The target is a PBP-family phospholipid-binding protein from Alphaproteobacteria.

Target sequence: MAFELTTTAFGEGDRIPVRHTCDGDDLSPALKWADPPAGTQSFLLIVADPDAPGGVFHHWGVYEIPGTWRQLTEGYTANTRQAGFREAMNDFGNEGFNGPCPPPGHGTHHYHFRLYALSLATLNVPDRPSCPQLMDAARPNVLDVAEVMGLYTR

Starting minibinder: GKLMKRVLKHLLKKFEKLPPDLQVELLHRIGYAAWAYANFKKMPGEEPMDKMLYIMANFLPQHGIFGEEDKDIFDLVDEAEREAIERRKR

Here is the predicted structure of the unmutated complex.
């Protein structure tokens, strides 16, 4: 079976519900995954919009997700270090998730939820890392990647 | 606040060291975030100035202009934000 990432919030290529955007409650969607490769010690989740003005815009980075976990619940946050995972600074300047908020009239943006299965349990990154810093640290140890993509427009 | 001004001045000196294409990229992020800020009204009391500091503190280290003197930059931004929030309550 292939490493697969899904959400109950939307299907591949579907519109992201307003609940998960700046027009609604700005909650992260629930995510589930299955069949990570053998040797997976942790996961890295990166949510990015390549269509934003000024280049790729990172909405969420979640790292050191335990290799035994298979889901994140809706609106989940690592408010404490005891949550079992850590969240990066997103490109809005916040720790954690902020949803789609494309400028009106800019067209449909693509929001890629990518889950990287890693052979390391931890990443060598500073406190409050950026998503690019997480990817740089993770890249040599990526075993596989799973993706679900949603759309949003205003 | 005095601490806000000092942190901003420090980050602007770092900004000046960026190549022009990265300066433009950072300005785009700040502008987009400021615009989006008005649409994410879930955190009352947050101001565009505070957000700008966090965005700069997040961006600048990615491009190699972050030295030992900057290892605590987010702690300084946190402190500047706390001072600014307290002042706005007056």
């Amino acid at each position: 079976m292939a490493f697969e990432l899904t959400t109950t919030a939307f299907g591949e290529g579907d519109r992201i519900p307003v609940r998960h955007t700046c027009d609604g409650d700005d909650l992260s969607p629930a995510l589930k995954w299955a069949d990570p490769p053998a040797g997976t010690q942790s996961f890295l989740l990166i949510v990015a919009d390549p269509d934003a003005p000024g280049g790729v815009f990172h909405h969420w980075g979640v790292y050191e997700i335990p290799g035994t976990w298979r889901q994140l619940t809706e609106g989940y946050t690592a408010n404490t270090r005891q949550a079992g995972f850590r969240e990066a600074m997103n490109d809005f300047g916040n720790e954690g998730f902020n949803g789609p908020c494309p400028p009106p009239g800019h067209g449909t943006h693509h929001y890629h939820f990518r889950l990287y299965a890693l052979s390391l349990a931890t990443l060598n990154v500073p406190d409050r890392p950026s998503c690019p810093q997480l990817m740089d640290a993770a890249r040599p140890n990526v075993l596989d990647v799973a993706e679900v993509m949603g759309l949003y427009t205003r | 606040g005095k601490l806000m001004k000092r942190v901003l001045k420090h980050l602007l000196k770092k900004f000046e060291k960026l190549p022009p294409d990265l300066q433009v990229e950072l300005l785009h992020r700040i502008g987009y975030a400021a615009w989006a800020y008005a649409n994410f009204k879930k955190m009352p009391g947050e101001e565009p100035m505070d957000k700008m500091l966090y965005i700069m503190a997040n961006f600048l280290p990615q491009h190699g202009i972050f030295g030992e003197e900057d290892k605590d930059i987010f702690d300084l931004v946190d402190e500047a934000e706390r001072e600014a929030i307290e002042r706005r309550k007056r």

All structures and binding outcomes described here are computed predictions, not measurements.

## Round 1: Position 29

R29I, in the binder's second helix, is predicted to impair binding severely. In the starting design, R29 forms a salt bridge with target D91. With isoleucine there, the binder can no longer be placed reliably on the target. A branched hydrocarbon cannot pair with a carboxylate, so the missing charge is a likely cause. The starting design remains the incumbent.

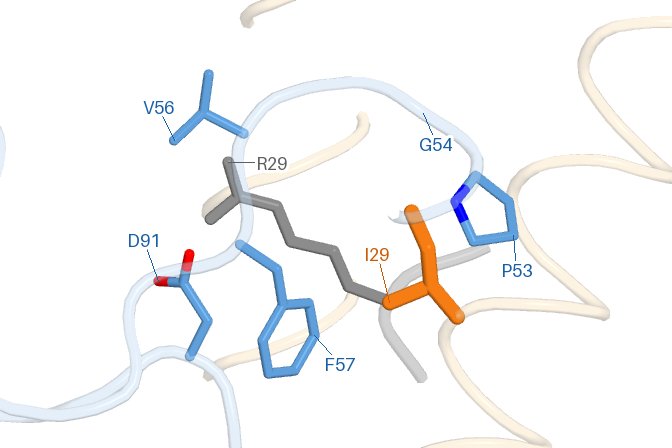
R29I beside target P53, G54, V56, F57 and D91, with the old side chain in gray, the new one in orange and target residues in blue. Here and below, any dashes link polar atoms that lie close in one sampled model; the text goes by what most predictions agree on, which may be fewer bonds.

## Round 2: Position 61

With P61Q, in the third helix, predicted affinity increases. Proline only grazes target Q133, whereas glutamine lies against target P126 and hydrogen-bonds to Q133 and the backbone of R128. Its long side chain apparently brings an amide to polar groups that proline cannot engage.

Elsewhere, binder N58 picks up target S130. Binder Y32 gains target A52 and P53 but loses F92 and a hydrogen bond to the C101 backbone, and binder W35 also leaves C101. This variant becomes the incumbent.

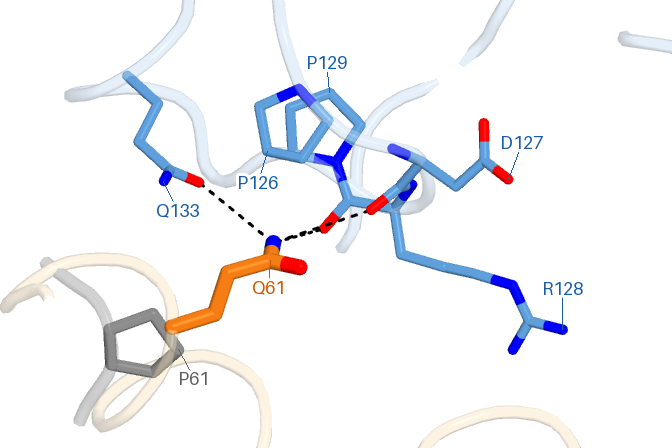
P61Q with target P126, R128 and Q133.

## Round 3: Position 74

Predicted affinity decreases sharply with F74Q, in the fourth helix. The incumbent's phenylalanine rests on target M89 and R128, and the variant yields no dependable model of the complex. Methionine and the aliphatic stem of arginine both suit an aromatic ring, for which a polar amide is probably a poor substitute. F74 stays.

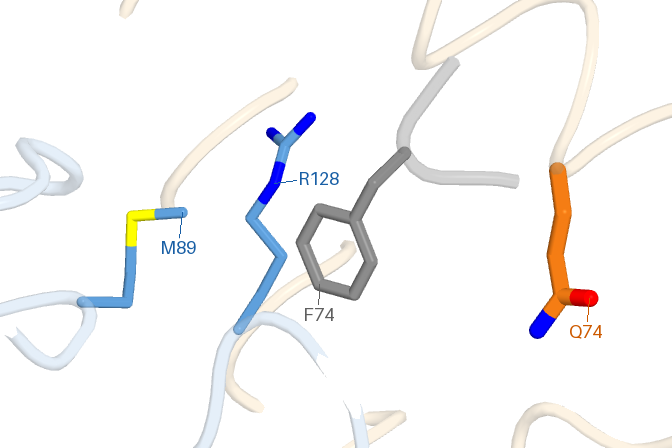
F74Q near target M89 and R128, with the variant superimposed on the earlier design's pose.

## Round 4: Positions 39, 40 and 61

N39E+F40V+Q61D is predicted to impair binding greatly. In the second helix, binder E39 keeps the asparagine's contacts with target C22 and C101 and turns a hydrogen bond with R154 into a salt bridge. Binder F40 covers target C22, D26, F92, N98 and C101, but valine merely brushes D26 and N98. Binder D61 retains none of the glutamine's contacts, and binder I55 loses target F92.

These losses seem to outweigh the new salt bridge and some added hydrogen bonds to the target's backbone, although no single replacement can be blamed. None is carried forward from this round.

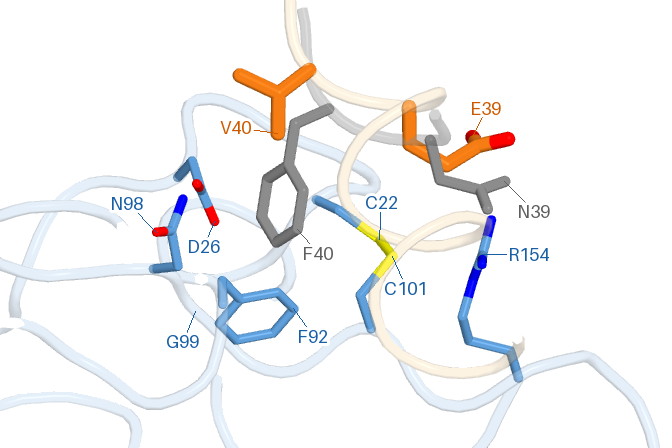
F40V and N39E among target C22, D26, F92, N98, C101 and R154.

## Round 5: Positions 33, 55 and 62

A33K+I55L+Q62H brings a large decrease in predicted affinity. In the incumbent, A33 sits against target F57 and F92, and binder I55 also meets F92. Binder Q62 hydrogen-bonds to target S130 while touching P132 and Q133.

The variant's placement is too uncertain to assign new contacts. Lysine may crowd the aromatic patch, leucine may fit it differently, or histidine may miss the hydrogen bond, but the round cannot separate these possibilities. The incumbent stands.

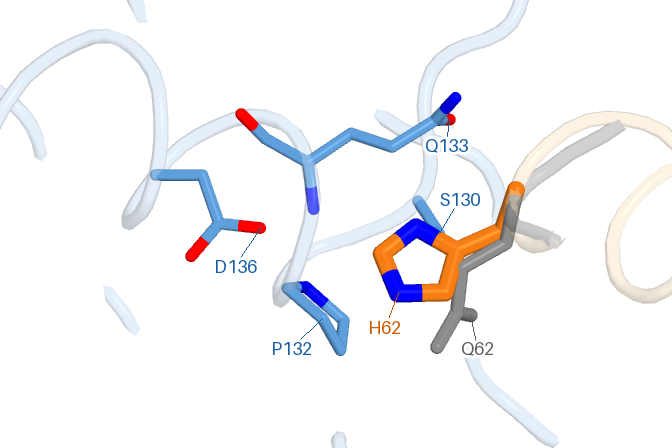
Q62H near target S130, P132, Q133 and D136, with the variant superimposed on the earlier design's pose.

## Round 6: Position 58

The third-helix replacement N58W is predicted to impair binding markedly. Asparagine touches target M89 and S130 and hydrogen-bonds to the R128 backbone, while tryptophan lies against S130 and P132. Its neighbors are disturbed too: binder Q61 loses target P126 and its own bond to R128, and binder Q62 loses its bond to S130. The large, rigid ring appears to disrupt this polar network, and new contacts along the second helix do not compensate. The variant is set aside.

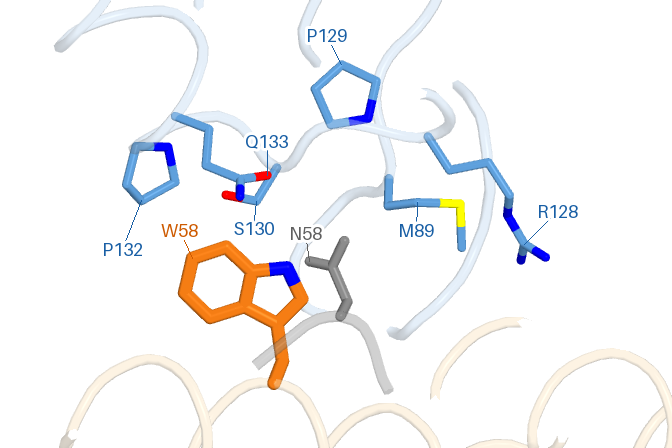
N58W with target M89, R128, S130 and P132.

## Round 7: Position 58 again

N58S is predicted to improve binding. Serine keeps the contact with target M89 but gives up S130 and the hydrogen bond to R128. Meanwhile, binder R29 gains a hydrogen bond to the backbone of target V56, and the backbone of binder Q61 gains one to target Q133. Serine's own contacts do not explain the result, though it may let the helices settle more favorably. S58 joins Q61 in the incumbent.

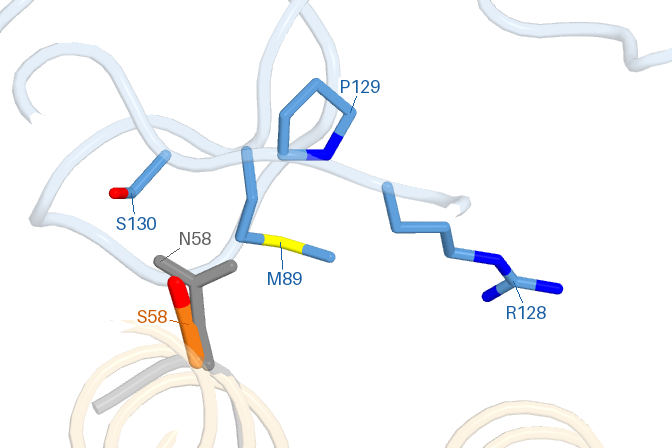
N58S beside target M89, R128, P129 and S130.

## Round 8: Position 29 again

Predicted affinity increases with R29K. Lysine preserves the arginine's salt bridge to target D91 and its hydrogen bond to the V56 backbone, and adds close contact with F57 and D91. Taken with round 1, this suggests that the site needs a positive charge and accommodates the slimmer side chain better.

Along the same helix, binder Y37 now touches target F92 and bonds to its backbone, and binder Y32 reaches target H109. Binder N39 releases target C22, C101 and R154. K29 is carried forward.

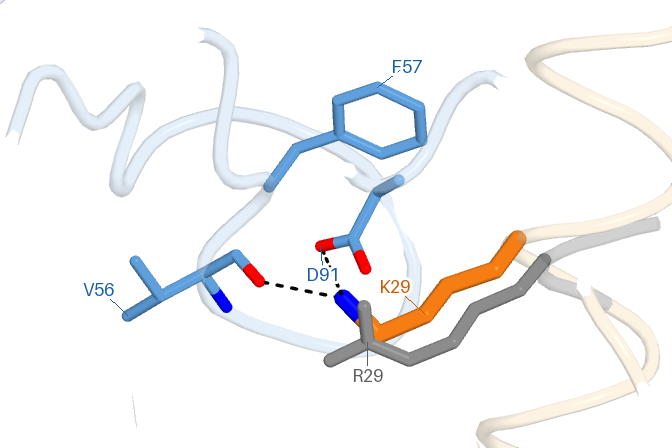
R29K with target V56, F57 and D91.

## Round 9: Position 61 again

Q61N is predicted to impair binding. Glutamine contacts target P126 and bridges the R128 backbone and Q133 with hydrogen bonds, whereas asparagine only skims P126 and Q133. Since the side chains share an amide and differ by one methylene, reach is the likely explanation. The equally short aspartate in round 4 also fails to hold these contacts. The incumbent keeps Q61.

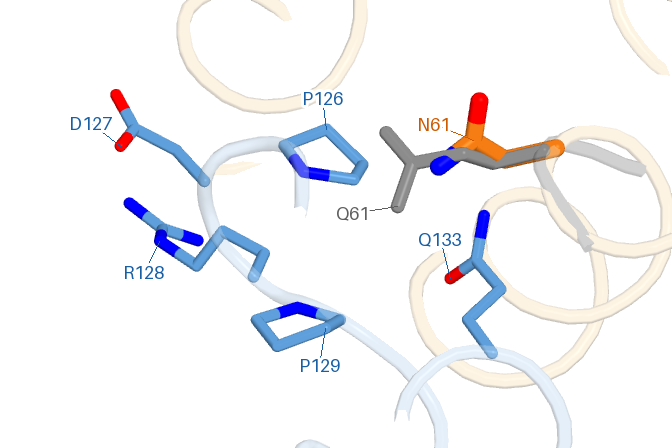
Q61N near target P126, R128 and Q133.

## Round 10: Positions 40, 48 and 52

With F40V+P48I+M52V, predicted affinity increases. Binder V40 retains the phenylalanine's contacts with target C22 and C101 but not R154. Positions 48 and 52, in the third helix, make no lasting contact with the target before or after, so any effect they have is presumably on the binder's own structure.

Binder Y32 leaves target H109 and returns to C101, restoring its backbone hydrogen bond. Binder K41 gains target C22, while binder A36 loses target C101. Credit cannot be divided among the replacements, but V40, also present in round 4, is evidently acceptable in this setting. All three enter the incumbent.

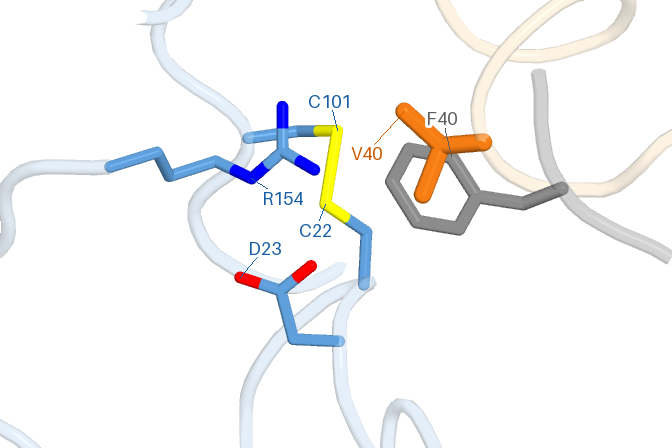
F40V beside target C22, D23, C101 and R154.

## Round 11: Position 32

Y32F leaves predicted affinity essentially unchanged. Either ring, projecting from the second helix, lies against target A52, F57, C101 and P103. Phenylalanine lacks the hydrogen bond to the C101 backbone but adds target P102, and binder A36 regains C101. The ring seems to do most of the work, with the hydroxyl either contributing little or being offset by the added packing. Y32 is retained.

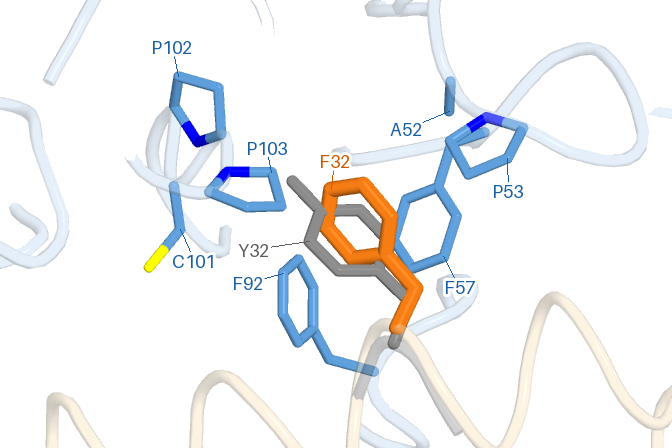
Y32F among target A52, F57, C101, P102 and P103.

## Round 12: Position 28

H28F is predicted neither to improve nor to impair binding appreciably. This second-helix histidine rests on target G54. Phenylalanine extends the contact to P53, and binder V40 gains target R154. The loop appears to accept either flat ring, and the extra contact brings no clear advantage. The incumbent keeps H28.

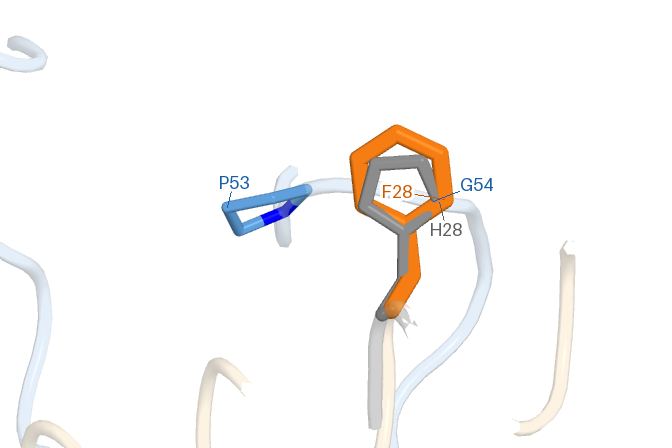
H28F next to target P53 and G54.

## Round 13: Another side chain at position 58

Predicted affinity holds about level with S58M. Where serine touches only target M89, methionine also reaches N90, D91 and S130. Binder W35 gains target P102, but binder F74 loses target M89, so gains and losses may cancel. Small size is thus not essential here: a flexible chain can probably adapt where tryptophan cannot. S58 remains.

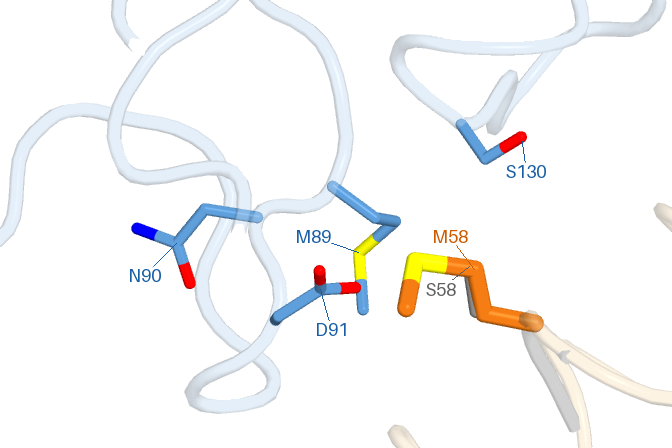
S58M with target M89, N90, D91 and S130.

## Round 14: Position 22

L22D makes little difference to predicted affinity. Neither leucine nor aspartate at this second-helix position engages the target consistently, which probably explains why so large a change in chemistry is tolerated. The replacement is not adopted.

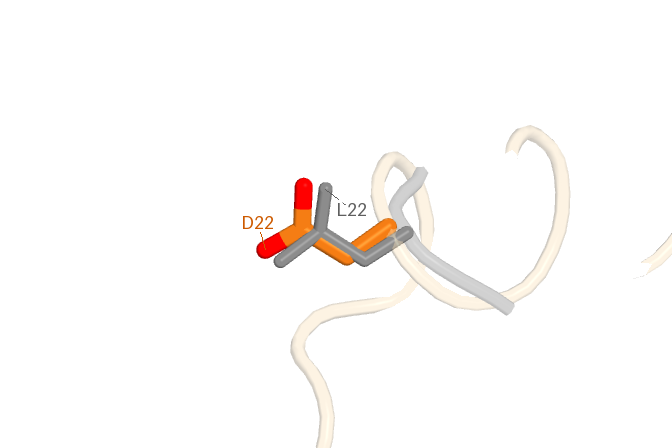
L22D, with no target residue near enough to be drawn.

## Round 15: Position 74 again

F74K is predicted to impair binding severely. Phenylalanine spans target M89 and R128, but lysine touches only R128, placing like charges together. Repulsion may contribute, yet neutral glutamine also fares badly, so loss of the broad hydrophobic ring is the likelier common cause. The incumbent is unchanged.

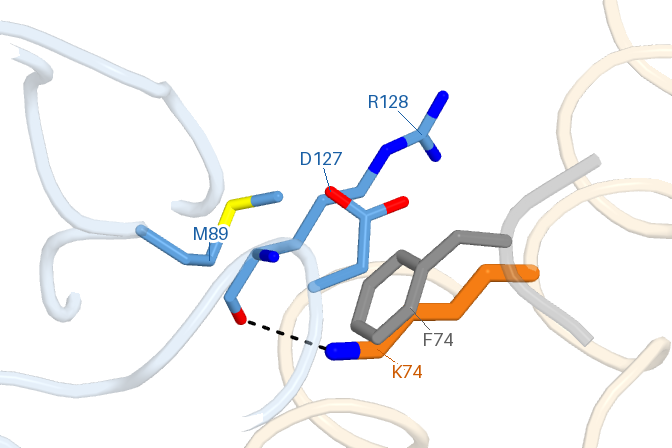
F74K beside target M89, D127 and R128.

## The resulting design

The best design overall carries R29K+F40V+P48I+M52V+N58S+P61Q. It is predicted to bind far better than the starting design, and its interface is modelled with confidence.

Final sequence: GKLMKRVLKHLLKKFEKLPPDLQVELLHKIGYAAWAYANVKKMPGEEIMDKVLYIMASFLQQHGIFGEEDKDIFDLVDEAEREAIERRKR

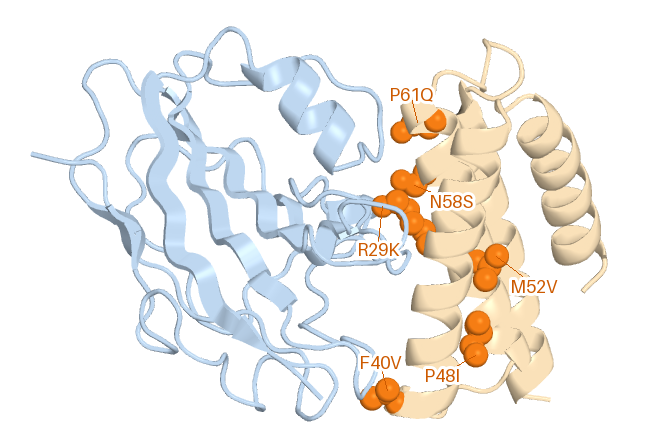
The whole final complex, with the target in pale blue, the binder in pale orange and side chains that differ from the start as orange spheres.

## What the target wants

The predictions favor hydrophobic packing against the target's loops, supported by polar side chains of suitable length. The clearest preferences are a positive charge at binder position 29, preferably lysine, for target D91; glutamine at 61 to span the target's R128 backbone and Q133; and phenylalanine at 74 against target M89 and R128.

In the modelled interface, binder A33, Y37 and I55 surround target F92, binder Q62 bonds to target S130, and binder K41 and D78 pair with target D26 and R128, respectively. None of these binder positions is tested alone. Other sites allow a choice: tyrosine or phenylalanine at 32, histidine or phenylalanine at 28, and serine or methionine at 58. Valine serves at 40 when accompanied by I48 and V52.

The predictions disfavor trading the charge at 29 for a hydrocarbon, shortening the side chain at 61, putting a polar or charged residue at 74, and placing a bulky, rigid ring at 58.